# A Nanobody Against Ribosomal Protein bS6: A Case Study in Molecular Recognition

Target, small ribosomal subunit protein bS6 from a Cloacimonadota bacterium: MRNYEMMIIINTDLSEEDIDKTIDGVTNLIKENNGKISDIDRWGKRHLAYPINKKKEAYYYIIYFQIDSEKIIELEKKYKLMENILRYLILISK

Starting design, a nanobody (VHH): QVQLQESGGGLVQAGGSLRLSCAASGSDGRIIIMGWYRQAPGKQRELVAHSILLLGTYYADSVKGRFTISRDNAKNTVYLQMNSLKPEDTAVYYCNAPTSKMGQGLQEYWGQGTQVTVSS

Modelled complex:
């Protein structure tokens, strides 16, 4: 078990309900892989690093979690298939 | 606490160049987003460029092709190379680093700003 933090960048075309469902999907995948959610920080709408579909903003979340390091690759494979996640970045936390 | 210190501002003739630096100190870890905003007199602060660790770098349309952001992640330092400067680039330039800390949420850090003045 190691501590991780993940920045998730989510499509602004989503309703608040669909954003919640997307975040639930992200955290459920962590739990299904025997991980534990420590905290979720909502950064709100912010400028993107590049425009997507002529939009210059996206929703940003930081998720703090614990999981076995060998499960990270499996999480990334599944996050790449979630079309409402524009970008993610997983970093080892203290 | 994160502290941001800008340097490199000054007076320059139109067509000239300047390089801004911003060093972040007091962080326990990596800073994911670092960027530059500017505020001209009588205008709102606007995003000029930002760098998202490992995910890319982007520029406002008004500076694209003239400004280049770069990053030294080991030093938590961001740079802004400003070429082909125009009088409309005159502004106070601010370094920005939004960060999160578990249990405390989003914290926005700003430098004190550095003046860039471009004379015709």
């Amino acid at each position: 078990m190691r501590n991780y933090e993940m920045m998730i960048i989510i499509n602004t075309d989503l309703s608040e309900e669909d954003i919640d469902k997307t975040i639930d999907g992200v955290t459920n995948l962590i739990k299904e892989n025997n991980g534990k959610i420590s905290d979720i920080d909502r950064w709100g709408k912010r400028h993107l690093a590049y425009p997507i579909n002529k939009k210059k903003e996206a929703y940003y979340y930081i998720i703090y979690f614990q999981i076995d390091s060998e499960k990270i690759i499996e999480l990334e494979k599944k996050y790449k298939l979630m079309e409402n996640i524009l970008r993610y970045l997983i970093l080892i936390s203290k | 606490q994160v502290q941001l210190q800008e340097s490199g501002g000054g007076l320059v003739q139109a067509g000239g160049s300047l390089r801004l630096s911003c060093a972040a100190s007091g962080s326990d870890g990596r800073i994911i987003i670092m960027g530059w905003y500017r505020q001209a007199p009588g205008k709102q602060r606007e995003l000029v460029a930002h760098s998202i660790l490992l995910l890319g770098t982007y520029y406002a349309d008004s500076v694209k092709g003239r400004f280049t952001i770069s990053r030294d992640n080991a030093k938590n330092t961001v740079y802004l190379q400003m070429n082909s400067l125009k009088p409309e680039d005159t502004a106070v330039y601010y370094c920005n680093a939004p960060t999160s800390k578990m249990g405390q949420g989003l914290q926005e850090y700003w430098g004190q700003g550095t003046q860039v003045t471009v004379s015709s």

The structures and the binding outcomes described here were all computed from predicted interfaces; none has been measured.

## 1. Y58F

Modeling suggested that, upon Y58F, the binder retained its affinity for the target, and the starting design remained the running best. Residues are numbered sequentially along each chain. Tyr58 of the binder, in CDR2, lay against Ala49 of the target. Phe58 kept that contact and added the target's Tyr50. Nearby, the binder's Leu55 gained Leu89 of the target while its Leu53 lost it, and Ser100 no longer packed against Asp41. The edit removes only a hydroxyl, so the aromatic ring probably does most of this residue's work.

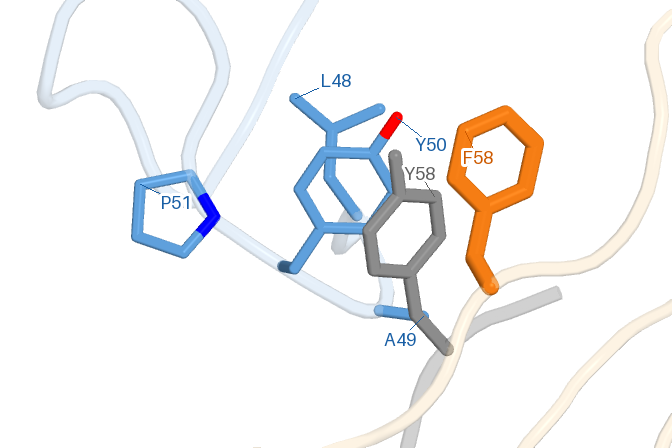
Close-up of Y58F, with the old side chain in gray, the new one in orange, and the target's Leu48, Ala49, Tyr50 and Pro51 in blue. Here and below, any dashes link polar atoms that lie close in one sampled model; some don't hold up in repeat predictions, and the text doesn't count them.

## 2. R30Q/L55F/L106W

After R30Q/L55F/L106W, the binder was predicted to hold on to the target far more loosely than the running best did, so the edits were dropped. In the running best, Arg30 (CDR1) packed against the target's Leu91, and its side chain hydrogen-bonded to the backbone of Ile92. Leu55 (CDR2) only grazed a patch that included Ile9 and Leu89, and Leu106 (CDR3) sat against Trp43. The variant could not be placed reliably, so its new contacts are unknown. Gln30 gives up arginine's positive charge and the other two edits add bulky rings; any of these may have hurt, and the trial does not separate them.

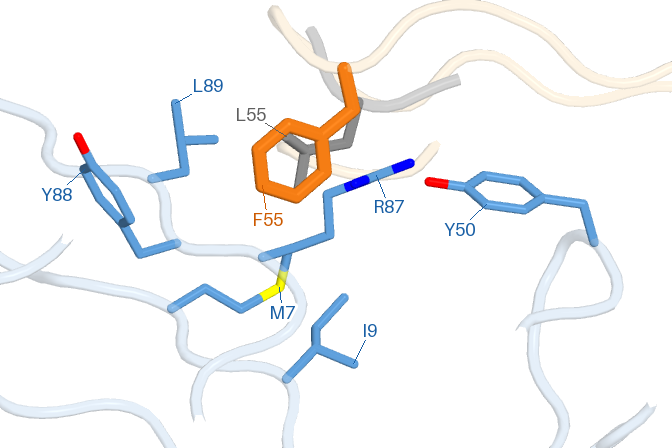
Close-up of L55F, with the target's Met7, Ile9, Tyr50, Arg87, Tyr88 and Leu89.

## 3. H50S/P98M/G105Y

All told, the H50S/P98M/G105Y variant was predicted to bind the target more weakly, and the starting design stayed the running best. His50 (CDR2) had rested on the target's His47, Pro98 (CDR3) had covered Trp43 and Arg46, and Gly105 (CDR3) had come just within reach of Asp41. No trustworthy model of the edited interface was available. Serine is too small to replace the histidine ring, which may have contributed, but the three edits were not tested apart here.

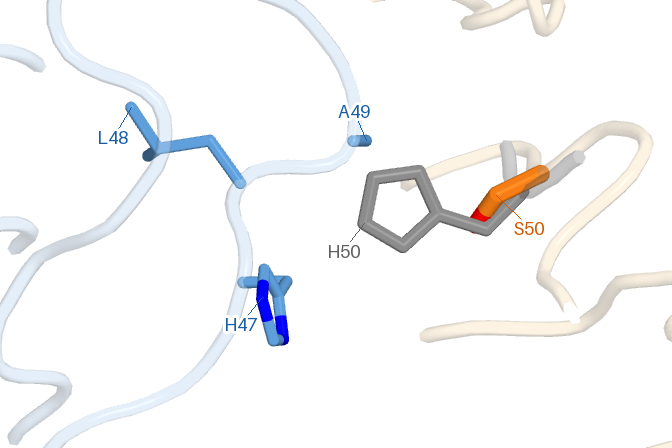
Close-up of H50S, with the target's His47, Leu48 and Ala49.

## 4. G105K

Modeling suggested that, upon G105K, the binder retained its affinity for the target; the running best was unchanged. Lys105 touched the target's Asp41 as lightly as Gly105 had, and no salt bridge formed despite the opposite charges. Around it, the binder's Ser100 gained a hydrogen bond to Tyr64, and the backbone of Leu106 gained one to Asp41. In exchange, Leu53 lost Leu89, Ser100 lost its packing on Asp41, and Met102 lost Asp39. These small gains and losses may have offset one another.

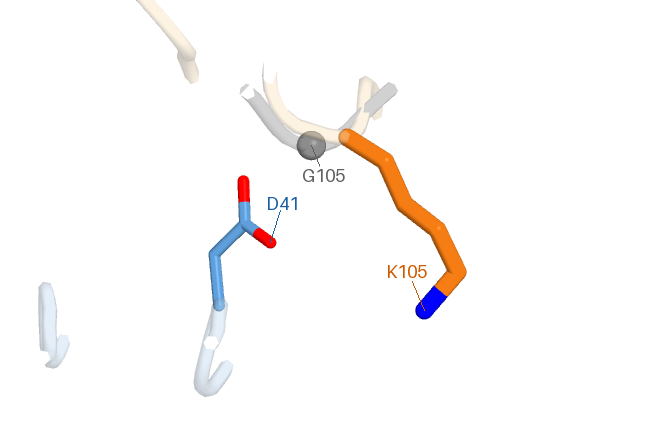
Close-up of G105K, with the target's Asp41.

## 5. I33R

After I33R, the binder was predicted to hold on to the target far more loosely than the running best did, and the edit was not kept. Ile33, in CDR1, was buried among three target side chains: Met7, Trp43 and Tyr60. The model of the variant was too uncertain to show where Arg33 would go. A likely reason for the large loss is that a long, charged side chain was put where a compact, greasy one had been in contact with largely nonpolar neighbors.

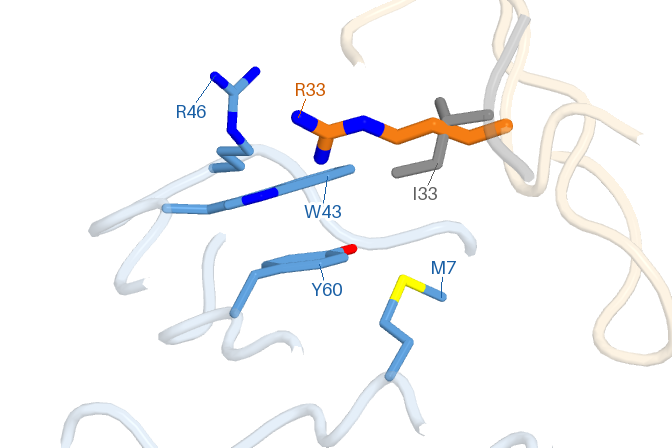
Close-up of I33R, the variant laid onto the earlier design's pose, with the target's Met7, Trp43, Arg46 and Tyr60.

## 6. I33K

All told, the I33K variant was predicted to bind the target much more weakly, leaving the starting design as the running best. The site was the same as before, with Ile33 against the target's Met7, Trp43 and Tyr60, and again the new side chain had no dependable placement. Lysine differs from arginine in shape but shares its positive charge, so the charge itself is a plausible common cause.

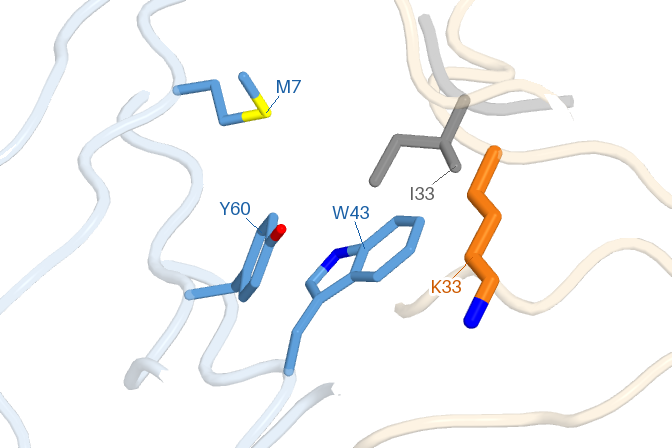
Close-up of I33K, with the target's Met7, Trp43 and Tyr60.

## 7. R30K/G56V/G105Y

Modeling suggested that, upon R30K/G56V/G105Y, the binder lost much of its affinity for the target, and none of the edits was carried forward. Arg30 had lain on the target's Leu91 and hydrogen-bonded to the backbone of Ile92. Gly56 (CDR2) had just met Ala49, and Gly105 had just met Asp41. The variant's own contacts could not be modeled with confidence. Two glycines gave way to larger side chains, and crowding is one possible explanation, though the trial cannot say which edit mattered.

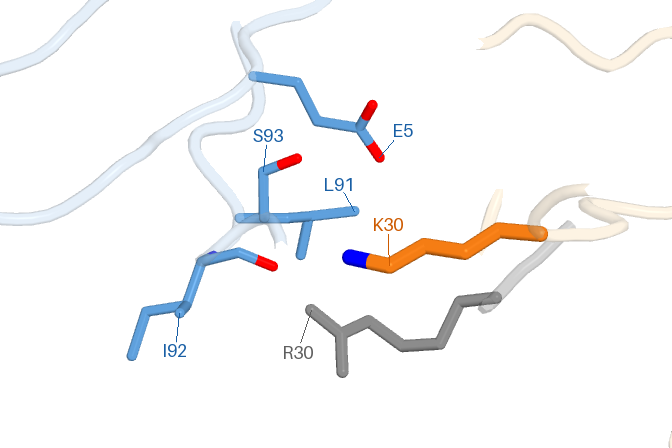
Close-up of R30K, the variant laid onto the earlier design's pose, with the target's Glu5, Leu91, Ile92 and Ser93.

## 8. R30K

After R30K, the binder was predicted to hold on to the target about as tightly as the running best did, so the starting design kept its place. Here the edit stood alone. Lys30 lost both the packing on the target's Leu91 and the hydrogen bond to the backbone of Ile92, and settled into no lasting contact of its own. Since the predicted affinity held up all the same, the arginine's contacts probably contributed little.

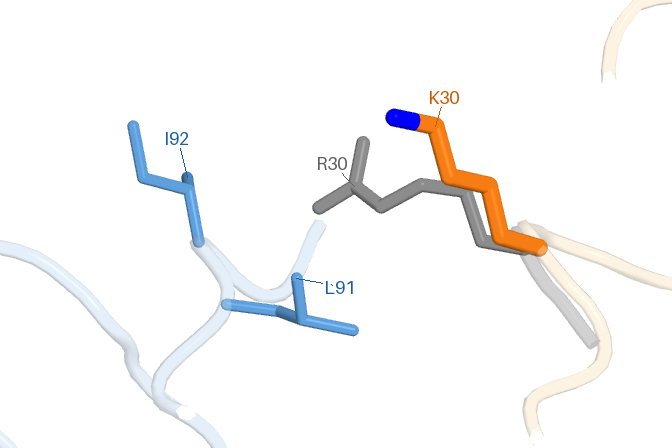
Close-up of R30K, with the target's Leu91 and Ile92.

## 9. I52L/L54I/G105K

All told, the I52L/L54I/G105K variant was predicted to bind the target more weakly, and the running best stood. In CDR2, Ile52 had packed against the target's Tyr60, whereas Leu52 found no stable partner. Ile54 kept Leu54's contact with Leu89. Lys105 still only brushed Asp41, and Ser100 gained a hydrogen bond to Tyr64. Because G105K alone had been neutral, the loss more likely came from the CDR2 pair, perhaps through the missing Tyr60 contact, but those two edits were not separated.

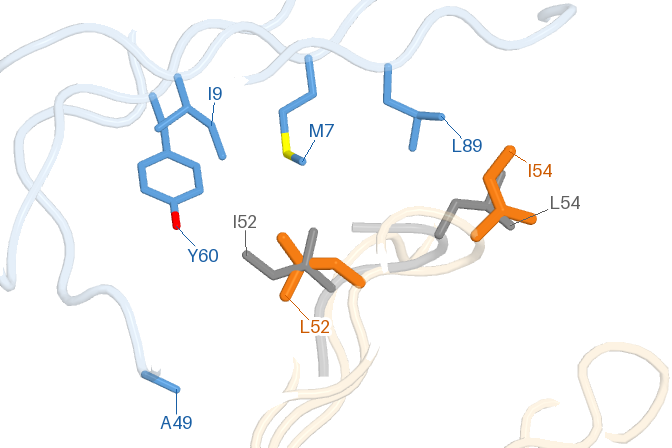
Close-up of I52L/L54I, with the target's Met7, Ile9, Ala49, Tyr60 and Leu89.

## 10. H50F

Modeling suggested that, upon H50F, the binder gained affinity for the target, and the edited design became the new running best. His50 had touched only His47 of the target. Phe50 kept that contact and extended it to Leu48 and Ala49, while the binder's Leu55 gained a contact with Leu89. Phenylalanine is larger and less polar than histidine, which probably suits this partly nonpolar stretch of the target.

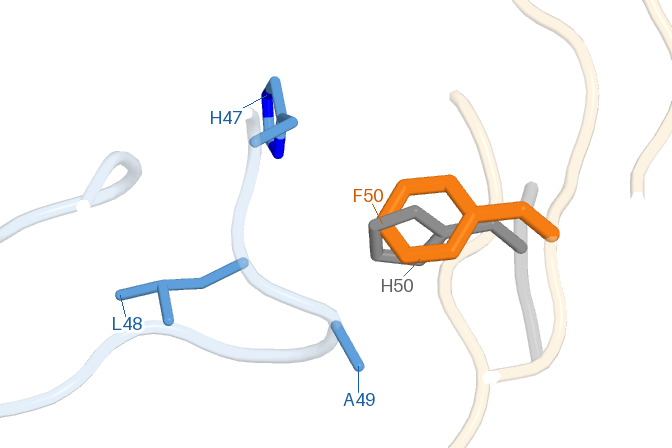
Close-up of H50F, with the target's His47, Leu48 and Ala49.

## 11. Y58H

After Y58H, the binder was predicted to hold on to the target more loosely than the running best did, so the H50F design was retained. With Phe50 in place, Tyr58 had touched both His47 and Ala49 of the target. His58 kept Ala49 but lost His47. Histidine's ring is smaller and more polar than tyrosine's or phenylalanine's, which may be why it fared worse here than Phe58 had in the starting design.

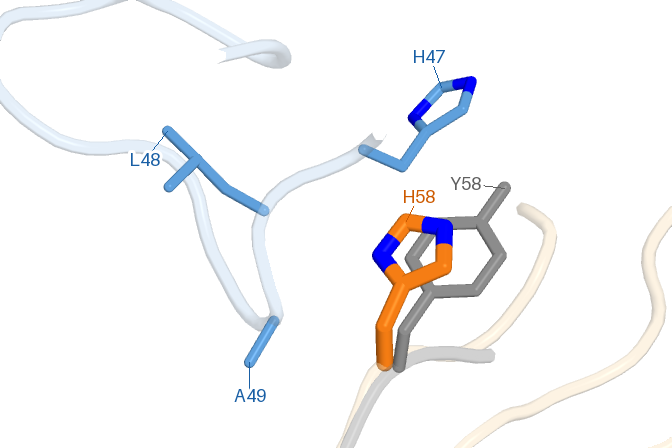
Close-up of Y58H, with the target's His47, Leu48 and Ala49.

## 12. L55F

All told, the L55F variant was predicted to bind the target more weakly, and the edit was set aside. Leu55 had packed on the target's Leu89. Phe55 covered more, reaching Ile9, Arg87 and Tyr88 as well, and the backbone of the binder's Lys101 gained a hydrogen bond to Tyr64. Yet Ile33 lost its contact with Trp43. The bulkier ring may have disturbed the neighboring packing, at a cost greater than its own new contacts repaid.

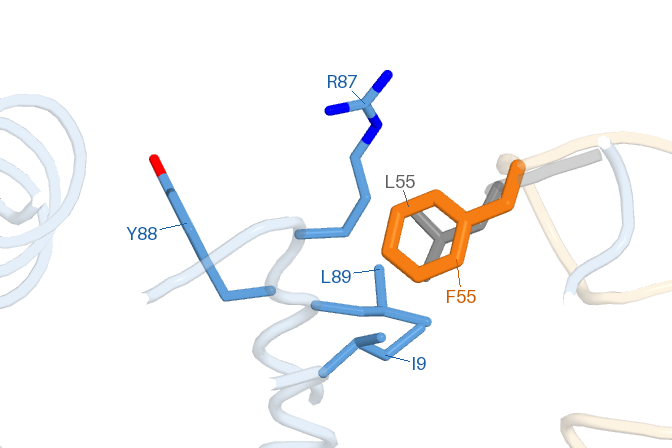
Close-up of L55F, with the target's Ile9, Arg87, Tyr88 and Leu89.

## 13. F50H/M102E/L106P

Modeling suggested that, upon F50H/M102E/L106P, the binder lost much of its affinity for the target, and the running best was unchanged. His50 gave up Leu48 and Ala49, keeping His47 and adding a hydrogen bond to its backbone. In CDR3, Met102 had packed on Ser38, Asp39 and Tyr64; Glu102 kept Tyr64, hydrogen-bonded to Ser38 and lost Asp39. Pro106 held on to Trp43 and also met Asp41. Elsewhere, Ser100 gained a hydrogen bond to Tyr64, and Ile33 lost Met7. Undoing H50F was expected to cost affinity, and a negative charge near Asp39 may have added to the loss, but the shares are unresolved.

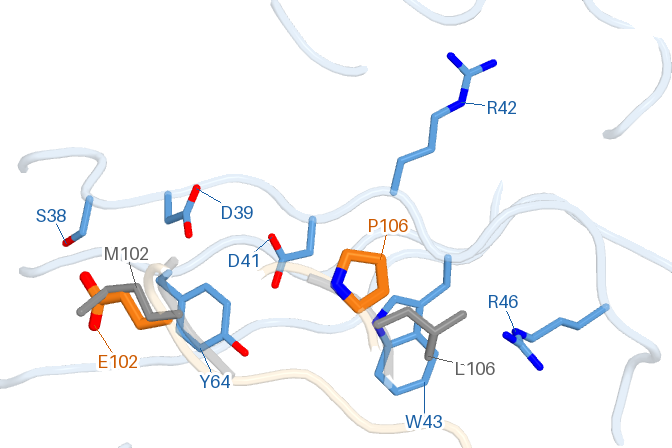
Close-up of M102E/L106P, with the target's Ser38, Asp39, Asp41, Arg42, Trp43, Arg46 and Tyr64.

## 14. D28W/F50I/S100H

After D28W/F50I/S100H, the binder was predicted to hold on to the target more loosely than the running best did, and the edits were discarded. Asp28 (CDR1) had barely met Lys94, and Trp28 found no lasting contact. Ile50 only skimmed His47, losing Leu48 and Ala49. Ser100 had bonded to Asp41, Trp43 and Tyr64; His100 turned to Asp39 and Asp41, kept some packing on Tyr64, and lost Trp43 and Ile62. A new salt bridge from the binder's Arg30 to Glu5 did not rescue the variant. Isoleucine's lack of an aromatic ring may explain part of the loss, but no edit was isolated.

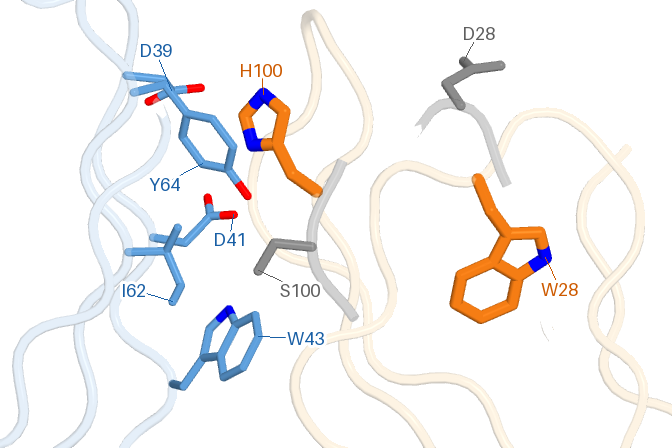
Close-up of S100H/D28W, with the target's Asp39, Asp41, Trp43, Ile62 and Tyr64.

## 15. T99S

All told, the T99S variant was predicted to bind the target no differently, and the H50F design remained the running best. Thr99, in CDR3, came only marginally close to the target's Trp43, and so did Ser99. The neighboring Ser100 gained a hydrogen bond to Tyr64, without a visible benefit. The edit removes one methyl group from a residue at the edge of the contact, so a small effect is unsurprising.

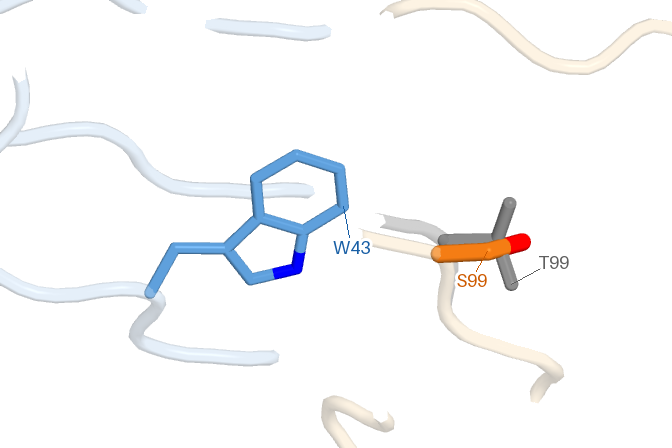
Close-up of T99S, with the target's Trp43.

## 16. L53V/Y58L/P98L

Modeling suggested that, upon L53V/Y58L/P98L, the binder lost much of its affinity for the target, and the edits were not adopted. The whole binder shifted on the target. Val53 packed on Met7, and its backbone hydrogen-bonded to Tyr60, but Leu58 and Leu98 kept none of the contacts that Tyr58 had made with His47 and Ala49, or Pro98 with Trp43 and Arg46. Arg30 gained a salt bridge to Glu5, while Ile33 lost Met7 and Tyr60. The lost contacts plausibly outweighed the new ones, though which edit caused the shift is unknown.

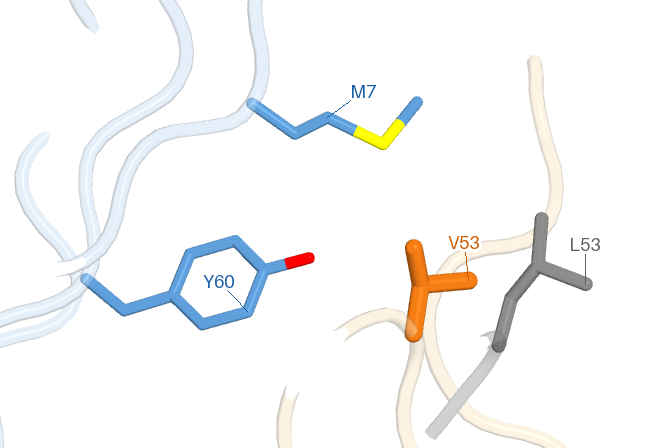
Close-up of L53V, the old binder laid onto the new pose, with the target's Met7 and Tyr60.

## 17. L54F

After L54F, the binder was predicted to hold on to the target about as tightly as the running best did, so Leu54 stayed. Leu54 had packed on the target's Leu89, and Phe54 reached Leu91 as well. Why this extra nonpolar contact brought no predicted gain is not evident from the contacts.

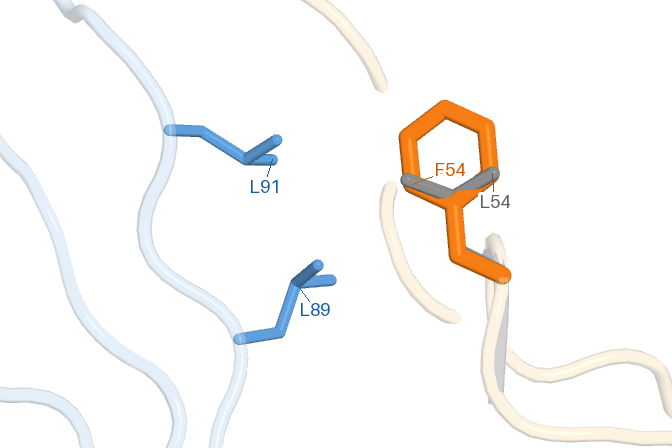
Close-up of L54F, with the target's Leu89 and Leu91.

## 18. D28P/R30H/T99Y

All told, the D28P/R30H/T99Y variant was predicted to bind the target more strongly, and it replaced the H50F design as the running best. The contacts at the edited positions hardly changed. Pro28 still only neared Lys94, His30 kept both the packing on Leu91 and the hydrogen bond to the backbone of Ile92, and Tyr99 met Trp43 as lightly as Thr99 had. The contacts therefore do not explain the gain, and the three edits cannot be ranked against one another.

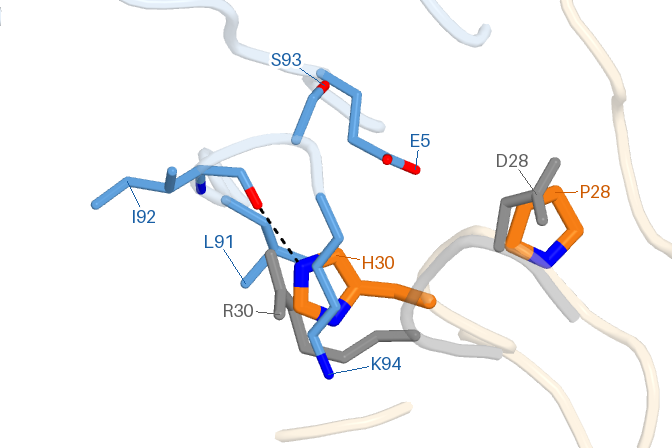
Close-up of R30H/D28P, with the target's Glu5, Leu91, Ile92, Ser93 and Lys94.

## The best design and what this target wants

The best design overall carried H50F/D28P/R30H/T99Y, and its predicted affinity was far better than that of the starting design, with moderate confidence in the modeled interface.

Final design: QVQLQESGGGLVQAGGSLRLSCAASGSPGHIIIMGWYRQAPGKQRELVAFSILLLGTYYADSVKGRFTISRDNAKNTVYLQMNSLKPEDTAVYYCNAPYSKMGQGLQEYWGQGTQVTVSS

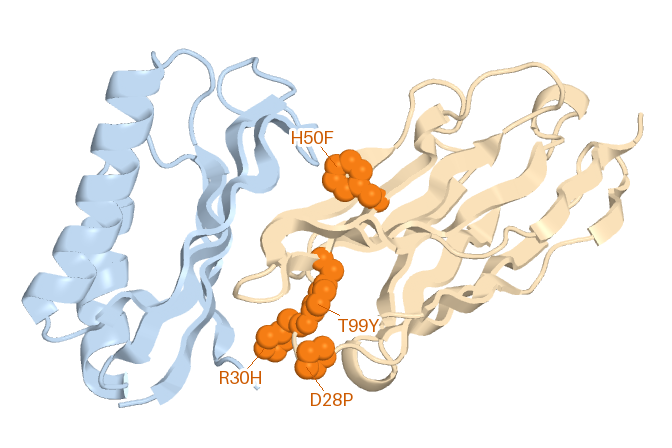
The whole final complex, with the target in pale blue, the binder in pale orange, and the side chains that differ from the start as orange spheres.

The predictions favor a nonpolar center to the interface. Position 33 wants a compact, uncharged side chain such as isoleucine against the target's Met7, Trp43 and Tyr60; arginine and lysine there each brought a large predicted loss. Position 50 favors phenylalanine over histidine beside His47, Leu48 and Ala49, while serine and isoleucine appeared only in combinations that lost. Position 58 accepts tyrosine or phenylalanine but not histidine, and leucine there is doubtful.

Along the target's Leu89 and Leu91, more bulk is not reliably better: leucine outdid phenylalanine at position 55, and the two were equivalent at 54. Ile52 is best kept for its contact with Tyr60, although its replacement was never tested alone.

In CDR3, Pro98, Ser100, Met102 and Leu106 engage the region from Ser38 to Arg46 together with Tyr64, and Glu108 pairs with Arg46. Edits at the first four came only in losing combinations, so keeping them is prudent rather than proven. Positions 30, 99 and 105 are more forgiving, since lysine, serine and lysine, respectively, were neutral there. The joint gain from D28P/R30H/T99Y suggests that the rim can still be improved, but not which edit to thank.